# Edits to an antibody Fv on a MoaD/ThiS family protein

The target is a MoaD/ThiS family protein from Nonomuraea.

Target sequence: MATGKIRYWAAAKEAAGVAEEPFDALTLGELMTKITQNRTELARVVRRCSFLVDGTPVGRRPHDEVILGDGVTVEVLPPFAGG

Starting antibody Fv, each chain numbered sequentially from its first residue: VH: EVQLVESGGGLVQPDGSLRLSCAVSGYTIGDGYLNNWIRQTPGKGLEWVASVLFDEFKKYNPSVKGRITISRDGSKNTFYLQMNSLRAEDTAVYYCAKIDLLDDVFGIDVWGQGTLVTVSS VL: DIQLTQSPSSLSASVGDRVTITCRASKSLNVNNVNNLNWYQQKPGRAPKLLIYAASNLQSGVPSRFSGSGSGTDFTLTISSLQPEDFATYYCQQPNLSGATFGQGTKVEIK

Backbone model:
């Protein structure tokens, strides 16, 4: 069971309602499912976001293939800053 | 075509200040592109200085933190490097550079031509 | 802070030679089966040019005589048959957004 912290920036922060929160997920795909559950606006925003896992961009990799280690920080970066 | 053009380099006295500009065309600052300053000296080679994605997302090399700030102006599609308390070791060619955070290429695919900053001894 | 050490610091070679340059990282650059190490070429008076990304991927427009290999902490740039335009300085880089770093460079000179 991997535990980490997800950090939201700009429009993603507005949609999440928090700047950061702890999470429990083994892959980025699982994490995306958990954070968007019952969060319609966040689900919409994250589809356009890029992601960092401990400072390394995920790029176009399938999220289910991105393994999240213990104590990882995931950053959610929308394509443009909220205003 | 993506282009980055540096300006603002020159001769400056120790403990002085200088502001470098990078004018961007071919993409919009804030569109998921990380905007970077990289500097180079004959003795130290290439060194990352600072990066900005948007106003709240800025990263600095520890060696320059507290003296150098990066900023952007989306209305001018330009980002800046404000350098204060300059030292001889800050003498370098300063490049601006772009990284696309959504691309398969996690690397600097476009560089400016550089602007020279000389801190007189 | 991840340090990158290149070897050799310089070399002399002839056109047609096979040239090998190494880069060693102070910690593994493998993140989710991607080795985040880039190679750049720089000619005097010019900005660096990206050759190889993610250890082994050839950037668009780069001749196929260039190749990259390696994983974890040990990486190699190879030029299979050196051409006159390949005399330059080569840098490895790890691009992590917490603090990108470059190797000290390897100068390839004509013999």
């Amino acid at each position: 069971m991997a535990t980490g912290k997800i950090r939201y920036w700009a429009a993603a922060k507005e949609a999440a309602g928090v700047a950061e929160e702890p999470f429990d997920a083994l892959t980025l795909g699982e994490l995306m499912t958990k954070i968007t559950q019952n969060r319609t606006e966040l689900a919409r925003v994250v589809r356009r976001c890029s992601f960092l896992v401990d400072g390394t961009p995920v790029g176009r990799r399938p999220h289910d293939e991105v393994i999240l280690g213990d104590g990882v920080t995931v950053e959610v970066l929308p394509p443009f800053a909220g205003g | 075509e993506v282009q980055l053009v540096e300006s603002g380099g020159g001769l400056v006295q120790p403990d002085g200040s200088l502001r470098l500009s990078c004018a961007v065309s071919g993409y919009t600052i804030g569109d998921g592109y990380l905007n970077n300053w990289i500097r180079q000296t004959p003795g130290k080679g290439l060194e990352w200085v600072a990066s900005v994605l948007f106003d709240e997302f800025k990263k600095y090399n520890p060696s320059v933190k507290g003296r150098i700030t990066i900023s952007r102006d989306g209305s001018k599609n330009t980002f800046y490097l404000q350098m204060n308390s300059l030292r001889a070791e800050d003498t370098a060619v300063y490049y601006c550079a772009k990284i696309d955070l959504l691309d398969d290429v996690f690397g600097i695919d476009v560089w400016g031509q550089g602007t020279l900053v000389t801190v007189s001894s | 802070d991840i340090q990158l050490t290149q070897s050799p610091s310089s070399l002399s070679a002839s056109v047609g030679d096979r040239v090998t340059i190494t880069c060693r990282a102070s910690k593994s650059l493998n993140v989710n089966n991607v080795n985040n190490l880039n190679w750049y070429q720089q000619k005097p008076g010019r900005a660096p040019k990206l050759l190889i990304y993610a250890a082994s991927n050839l950037q668009s427009g780069v001749p196929s005589r260039f190749s990259g290999s390696g994983s974890g902490t040990d990486f190699t740039l190879t030029i299979s048959s050196l051409q006159p335009e390949d005399f330059a300085t080569y840098y490895c880089q790890q691009p992590n957004l917490s603090g990108a770093t470059f190797g000290q460079g390897t100068k390839v000179e004509i013999k």

Structures and outcomes alike are computed, not measured: each effect comes from comparing how well a model rates the predicted interfaces.

## 1. Heavy-chain E56F/L102Q with light-chain N96Y

Q: The parent is always the best design so far, here the starting design. What happens when it takes heavy-chain E56F (CDR-H2) and L102Q (CDR-H3) together with light-chain N96Y (CDR-L3)?

A: Computed binding goes down, and the parent stays. Heavy-chain F56 gains packing on the target's A10 and L77 beside W9. Heavy-chain Q102 bonds to S50, but the backbone H-bond that L102 made to R60 is gone. Light-chain Y96 packs on T56 and loses N96's H-bonds to T56 and the D54 backbone. The three edits came together, so the drop can't be pinned on one.

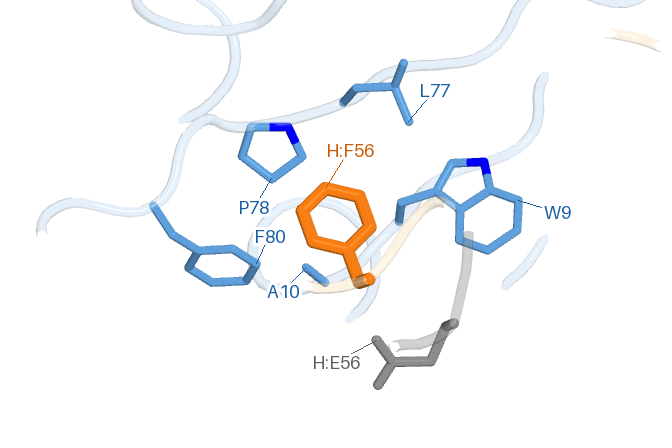
Close-up of heavy-chain E56F, old side chain gray and new one orange, with target residues W9, A10, L77, P78 and F80 in blue. These views use one predicted model apiece and draw its polar contacts as dashes; a bond that most other predictions lack is treated as absent in the text.

## 2. Heavy-chain G30A

Q: Heavy-chain G30 sits in CDR-H1, where its backbone H-bonds with the backbone of the target's F80. What does the edit G30A do?

A: It is predicted to be deleterious, so the parent is kept. A30 only grazes F80 and A81, without the H-bond, and neighboring heavy-chain G32 loses its own backbone H-bond with P79. The added methyl group is small, but it probably disturbs a close backbone-to-backbone fit.

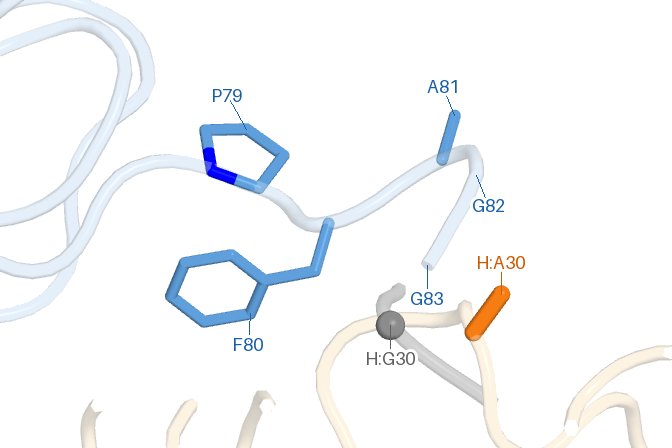
Close-up of heavy-chain G30A with target residues P79, F80, A81, G82 and G83.

## 3. Heavy-chain L101F

Q: Heavy-chain L101, in CDR-H3, lies lightly against the target's S50, P57, G59 and L77. Does a larger, aromatic side chain help there?

A: The mutant is predicted to bind more weakly and is set aside. F101 does pack on P57 and L77, yet other contacts disappear: heavy-chain L102 on S50, light-chain V31 on T56, and the H-bond between heavy-chain G32 and P79. The bulkier ring may gain its own contacts at its neighbors' expense.

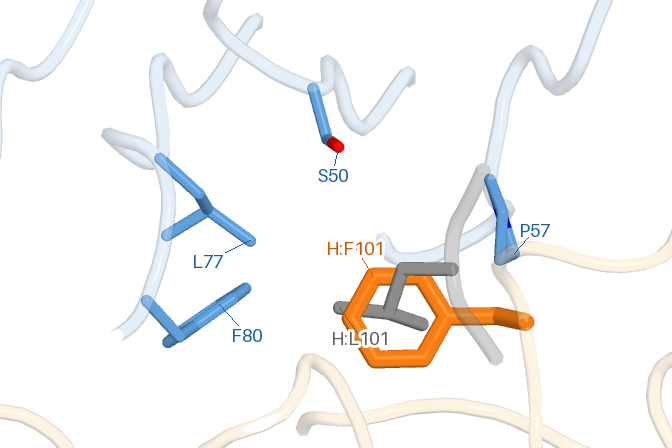
Close-up of heavy-chain L101F with target residues S50, P57, L77 and F80.

## 4. Heavy-chain G32H

Q: Heavy-chain G32, in CDR-H1, has no side chain and meets the target through a backbone H-bond with P79. What does histidine do in its place?

A: Predicted binding is improved, and this mutant becomes the new parent. H32 H-bonds to S50 and to the backbone of R48, and packs on C49, S50 and P79. The old backbone H-bond is lost, as is light-chain V34's packing on R61. A polar ring probably suits this spot because it can both pack and H-bond.

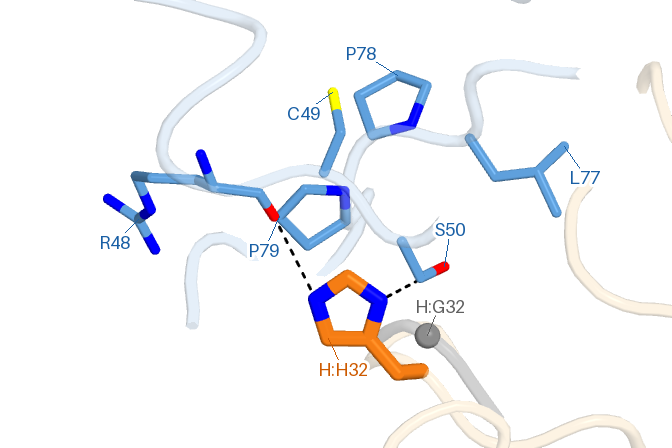
Close-up of heavy-chain G32H with target residues R48, C49, S50, L77, P78 and P79.

## 5. Heavy-chain G30D

Q: In the parent that now carries H32, heavy-chain G30 merely grazes the target's P79 and F80. What does the edit G30D change?

A: It is predicted to be neutral, so the parent stays as it was. D30 packs on F80 and no other contact shifts. The new charge finds no partner on the target, which may be why the extra packing brings no gain.

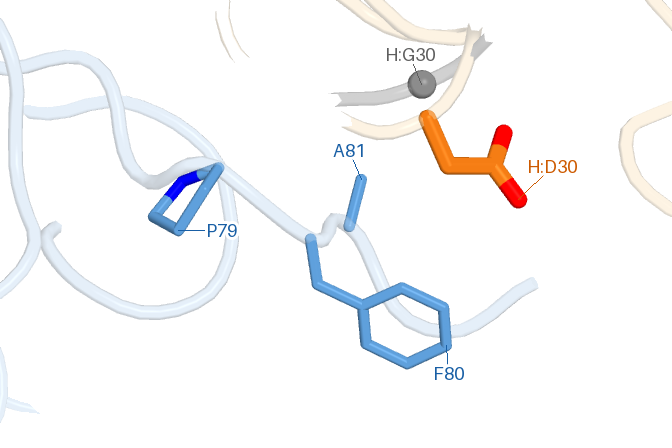
Close-up of heavy-chain G30D with target residues P79, F80 and A81.

## 6. Heavy-chain D55S/F57R with light-chain L97I

Q: Heavy-chain F57, in CDR-H2, packs on the target's W9, L52 and L77. What if it becomes arginine, alongside heavy-chain D55S and light-chain L97I?

A: Computed binding goes down by a large margin, and the parent is retained. R57 forms a salt bridge with E75 and still packs on W9, but leaves L52 and L77. Residue 55 has no steady contact before or after, while light-chain I97 keeps its packing on L52 and its backbone H-bond with G55. Losing greasy contact at residue 57 may cost more than the new charge pair returns, though the edits weren't separated.

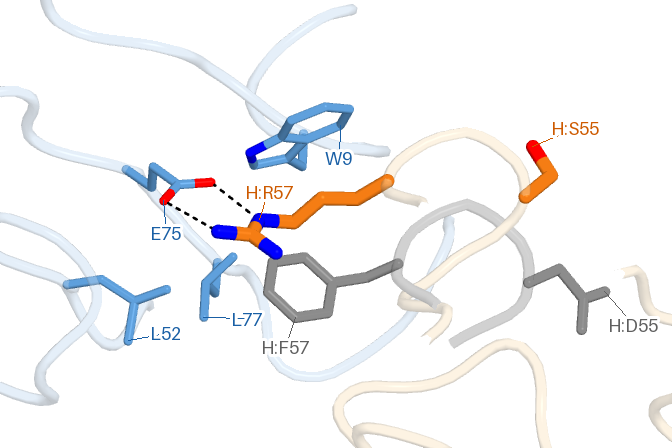
Close-up of heavy-chain F57R and D55S with target residues W9, L52, E75 and L77.

## 7. Heavy-chain N35Q

Q: Heavy-chain N35, in CDR-H1, has no steady contact with the target. Can the edit N35Q matter?

A: It is predicted to be beneficial, and the mutant becomes the parent, now carrying H32 and Q35. Residue 35 still doesn't touch the target; the one gain listed is heavy-chain F54 packing on A10. The contacts don't really explain the improvement.

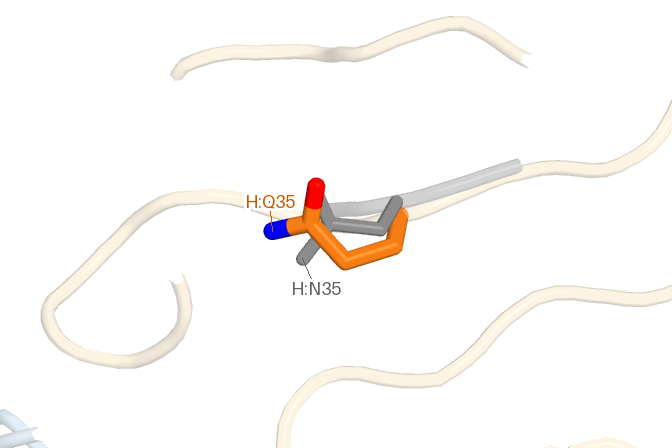
Close-up of heavy-chain N35Q, with no target residue close enough to be drawn.

## 8. Heavy-chain I29S/G30D/L102G

Q: What follows when the parent takes two CDR-H1 edits, I29S and G30D, plus L102G in CDR-H3, all in the heavy chain?

A: The mutant is predicted to bind more weakly, so the parent holds. G102 loses L102's packing on S50 and its backbone H-bond to R60, though heavy-chain D104 picks up an H-bond to the R60 backbone. S29 and D30 make no steady contact. Farther off, light-chain N96 loses its H-bond to T56. Which edit does the harm is unclear from this mutant alone.

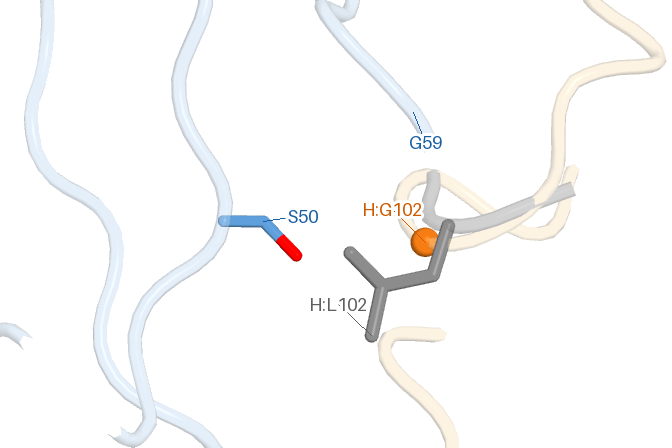
Close-up of heavy-chain L102G with target residues S50 and G59.

## 9. Heavy-chain E56D/L101A/F106E

Q: In this parent, heavy-chain E56 packs on the target's W9 and A10, H-bonds to the A10 backbone and pairs with the charge of K13. Heavy-chain L101 packs on P57, and F106 on T56 and P57. What if they become D56, A101 and E106?

A: Predicted binding is sharply reduced, and the parent stays. The model finds no placement it can trust, so the mutant's contacts can't be read. Two greasy side chains shrink or turn charged at once, which may weaken the hold near P57, but no single edit can be blamed.

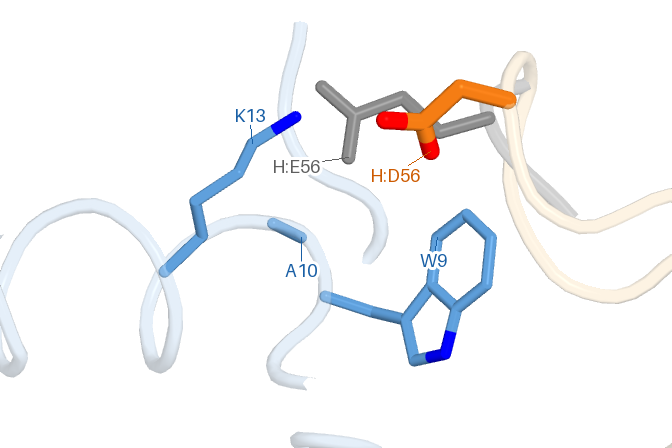
Close-up of heavy-chain E56D with target residues W9, A10 and K13.

## 10. Heavy-chain L102G

Q: What does L102G do as the only edit?

A: It is predicted to be deleterious by itself, and the parent is unchanged. The packing on S50 and the backbone H-bond to R60 go again, and D104 again bonds to the R60 backbone. Heavy-chain E56 and L101 also lose packing, on A10 and P57. Glycine has no side chain to fill the space, which likely loosens this part of the interface.

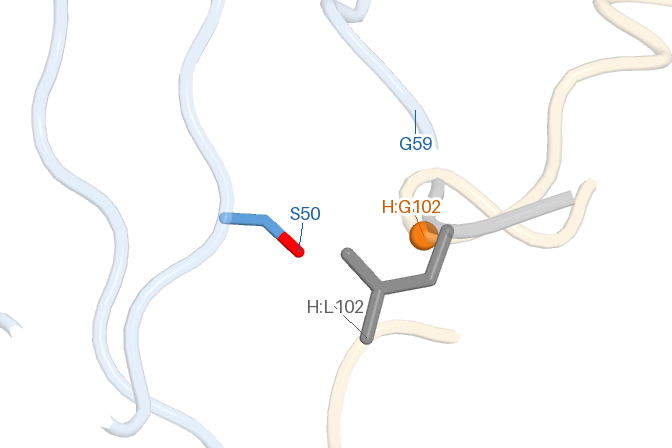
Close-up of heavy-chain L102G with target residues S50 and G59.

## 11. Heavy-chain L102Y

Q: If glycine is small, what of a large, polar aromatic at heavy-chain residue 102?

A: Computed binding goes down here too, and the parent remains. Y102 packs on S50 and H-bonds to the R48 backbone, but the backbone H-bond to R60 is lost. Heavy-chain H32 meanwhile gives up its H-bonds to S50 and the R48 backbone. The larger side chain may compete with H32 for the same patch.

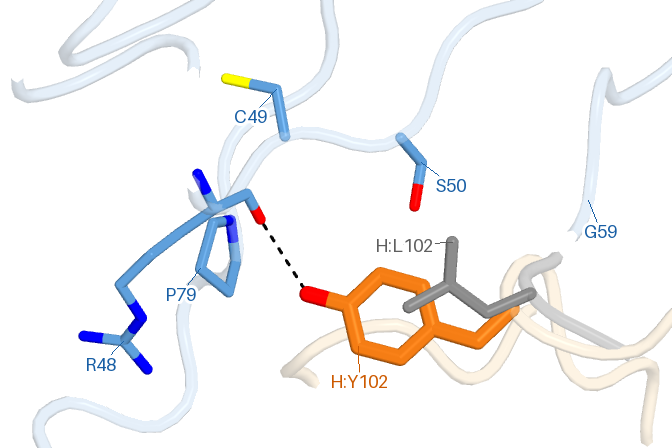
Close-up of heavy-chain L102Y with target residues R48, C49, S50, G59 and P79.

## 12. Heavy-chain E56R

Q: What if heavy-chain E56, facing the target's K13, has its charge reversed to arginine?

A: The mutant is predicted to bind far more weakly, and the parent is kept. R56 makes no steady contact at all: the packing on W9 and A10, the H-bond to the A10 backbone and the salt bridge all vanish. Two positive charges repel, so arginine is likely a poor neighbor for K13.

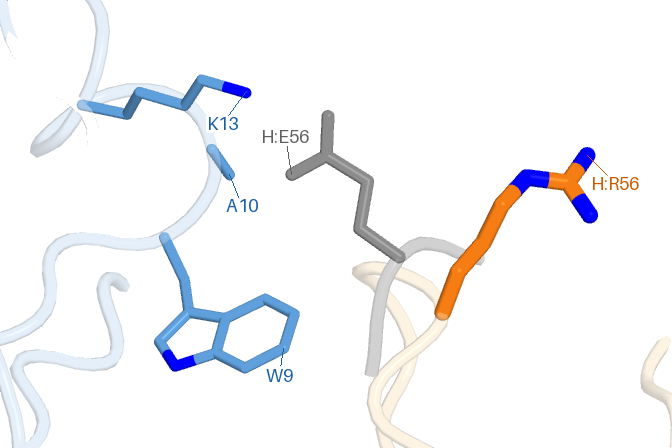
Close-up of heavy-chain E56R with target residues W9, A10 and K13.

## 13. Light-chain N96Y

Q: Light-chain N96, in CDR-L3, packs on the target's G55 and H-bonds to T56 and the D54 backbone. What does N96Y do alone?

A: Predicted binding is reduced, so the parent stands. Y96 only brushes G55 and T56, with both H-bonds gone, and neighboring light-chain L97 loses its backbone H-bond with G55. The bulky ring probably fits this spot less well than a compact polar side chain.

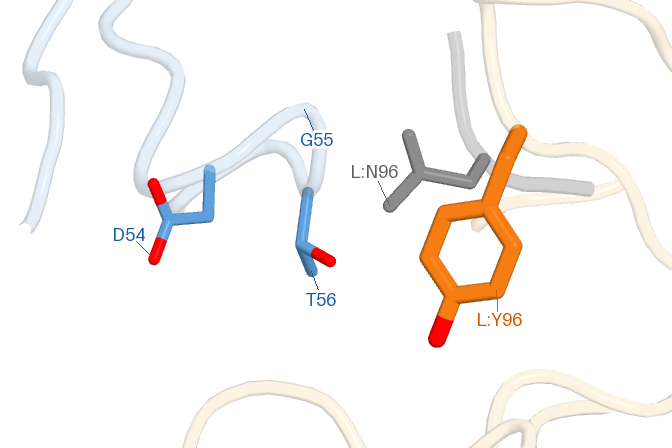
Close-up of light-chain N96Y with target residues D54, G55 and T56.

## 14. Heavy-chain L53V

Q: Heavy-chain L53, in CDR-H2, packs on the target's L77. Is the shorter valine enough?

A: It is predicted to be deleterious, and the parent is retained. V53 has no steady contact with the target, and light-chain N96 loses its H-bond to T56. Valine is greasy too, so reach rather than polarity seems to be what is missing.

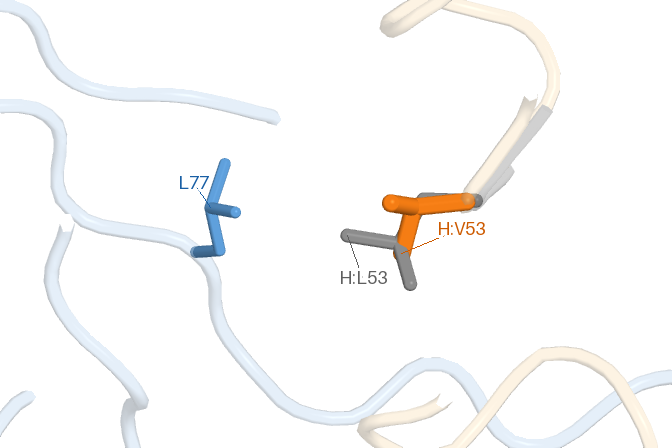
Close-up of heavy-chain L53V with target residue L77.

## 15. Heavy-chain D31F/E56I/F106I

Q: What do three greasy replacements do together in the heavy chain: D31F in CDR-H1, E56I in CDR-H2 and F106I in CDR-H3?

A: Computed binding goes down, and the parent stays in place. F31 loses the backbone H-bond with F80, I56 keeps only the packing on A10, and I106 keeps P57 but not T56. Heavy-chain F54 also leaves W9 and L77. Isoleucine can't pair with K13's charge, a likely part of the loss, but the shares can't be separated.

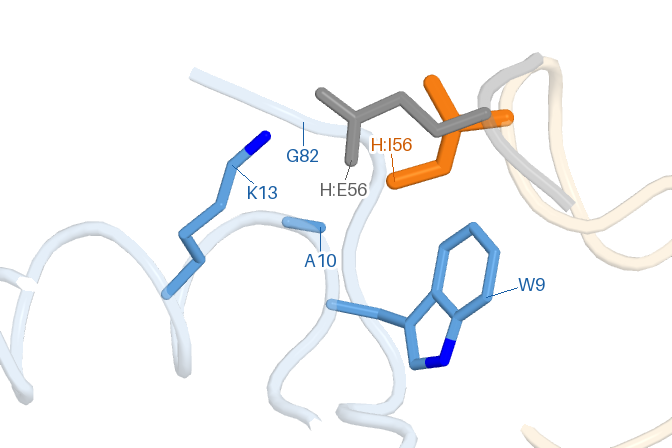
Close-up of heavy-chain E56I with target residues W9, A10, K13 and G82.

## 16. Heavy-chain F57W with light-chain V31I/S98N

Q: What if heavy-chain F57 becomes a larger aromatic, W57, while the light chain takes V31I in CDR-L1 and S98N in CDR-L3?

A: Predicted binding is improved, and the mutant becomes the parent with all three edits. W57 keeps the packing on W9, L52 and L77 and adds an H-bond to E75. Light-chain I31 only grazes T56, where V31 had packed, and N98 lightly touches D54, G55 and E75. W57 shows the clearest gain in contacts, perhaps because it is both greasy and able to H-bond, but its share is not isolated.

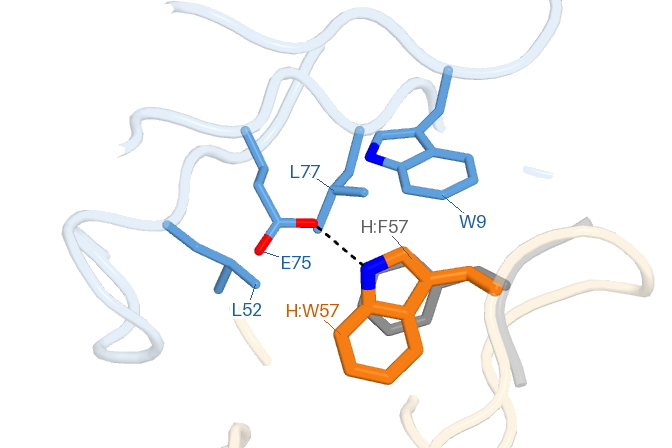
Close-up of heavy-chain F57W with target residues W9, L52, E75 and L77.

## 17. Heavy-chain G30D

Q: Does G30D behave differently in this newer parent, where heavy-chain G30 grazes the target's F80 and A81?

A: Predicted binding is essentially unchanged, and the parent goes on without the edit. D30 packs on F80, as it did in the earlier parent, and again its charge meets no partner on the target.

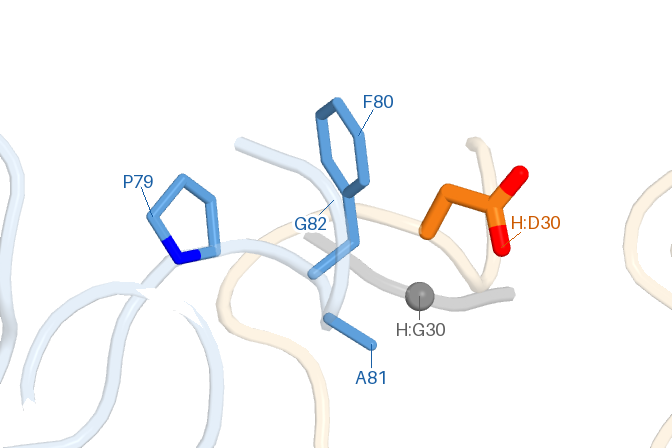
Close-up of heavy-chain G30D with target residues P79, F80, A81 and G82.

## 18. Heavy-chain E56L

Q: Heavy-chain E56 now packs on the target's W9, H-bonds to the A10 backbone and pairs with K13. Can leucine, similar in size but uncharged, replace it?

A: The mutant is predicted to bind more weakly, so the parent stays. L56 still packs on W9, but the H-bond and the salt bridge are gone. Packing alone probably doesn't make up for the lost polar contacts.

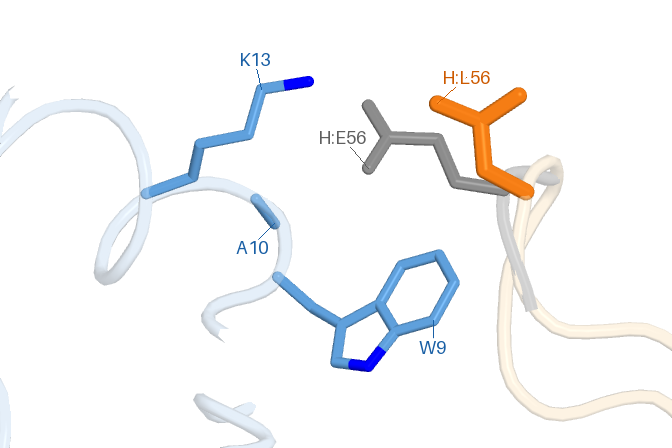
Close-up of heavy-chain E56L with target residues W9, A10 and K13.

## The final design

The best design is the mutant from trial 16, with heavy-chain G32H/N35Q/F57W and light-chain V31I/S98N. It is predicted to bind far more tightly than the starting design.

Final sequence: VH: EVQLVESGGGLVQPDGSLRLSCAVSGYTIGDHYLQNWIRQTPGKGLEWVASVLFDEWKKYNPSVKGRITISRDGSKNTFYLQMNSLRAEDTAVYYCAKIDLLDDVFGIDVWGQGTLVTVSS VL: DIQLTQSPSSLSASVGDRVTITCRASKSLNINNVNNLNWYQQKPGRAPKLLIYAASNLQSGVPSRFSGSGSGTDFTLTISSLQPEDFATYYCQQPNLNGATFGQGTKVEIK

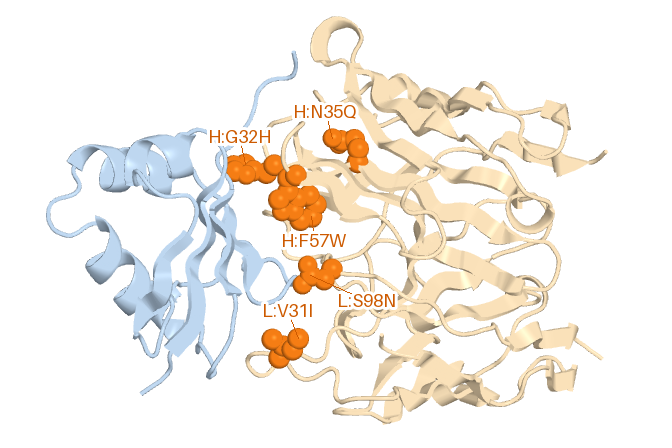
The whole final complex, target pale blue and binder pale orange, with the side chains that differ from the start as orange spheres.

## What this target wants from a binder

The predictions favor a heavy chain that puts greasy, well-sized side chains on the target's W9, L52 and L77, with polar groups at the edges. At residue 57 a large aromatic looks best: tryptophan came in with a gain and arginine with a large loss, though both had company. Residue 53 needs leucine's reach to L77.

Residue 56 favors glutamate, which can pair with K13 and bond to A10. Leucine and arginine each fail alone, arginine badly; phenylalanine, isoleucine and aspartate appear only in losing combinations.

Histidine at residue 32 is favored for its contacts with R48, C49, S50 and P79. Leucine at residue 102 suits S50 and R60 better than glycine or tyrosine, and leucine at 101 better than phenylalanine. Keeping F106 against T56 and P57 looks prudent, but its replacements were never tested alone. Residue 30 tolerates aspartate without benefit, while alanine was worse in the starting design. Glutamine at 35 helps for reasons the contacts don't show.

In the light chain, the predictions favor a compact, polar N96 near D54, G55 and T56, and tyrosine is best avoided there. Overall, be wary of added bulk that displaces neighboring contacts, and of positive charge facing K13.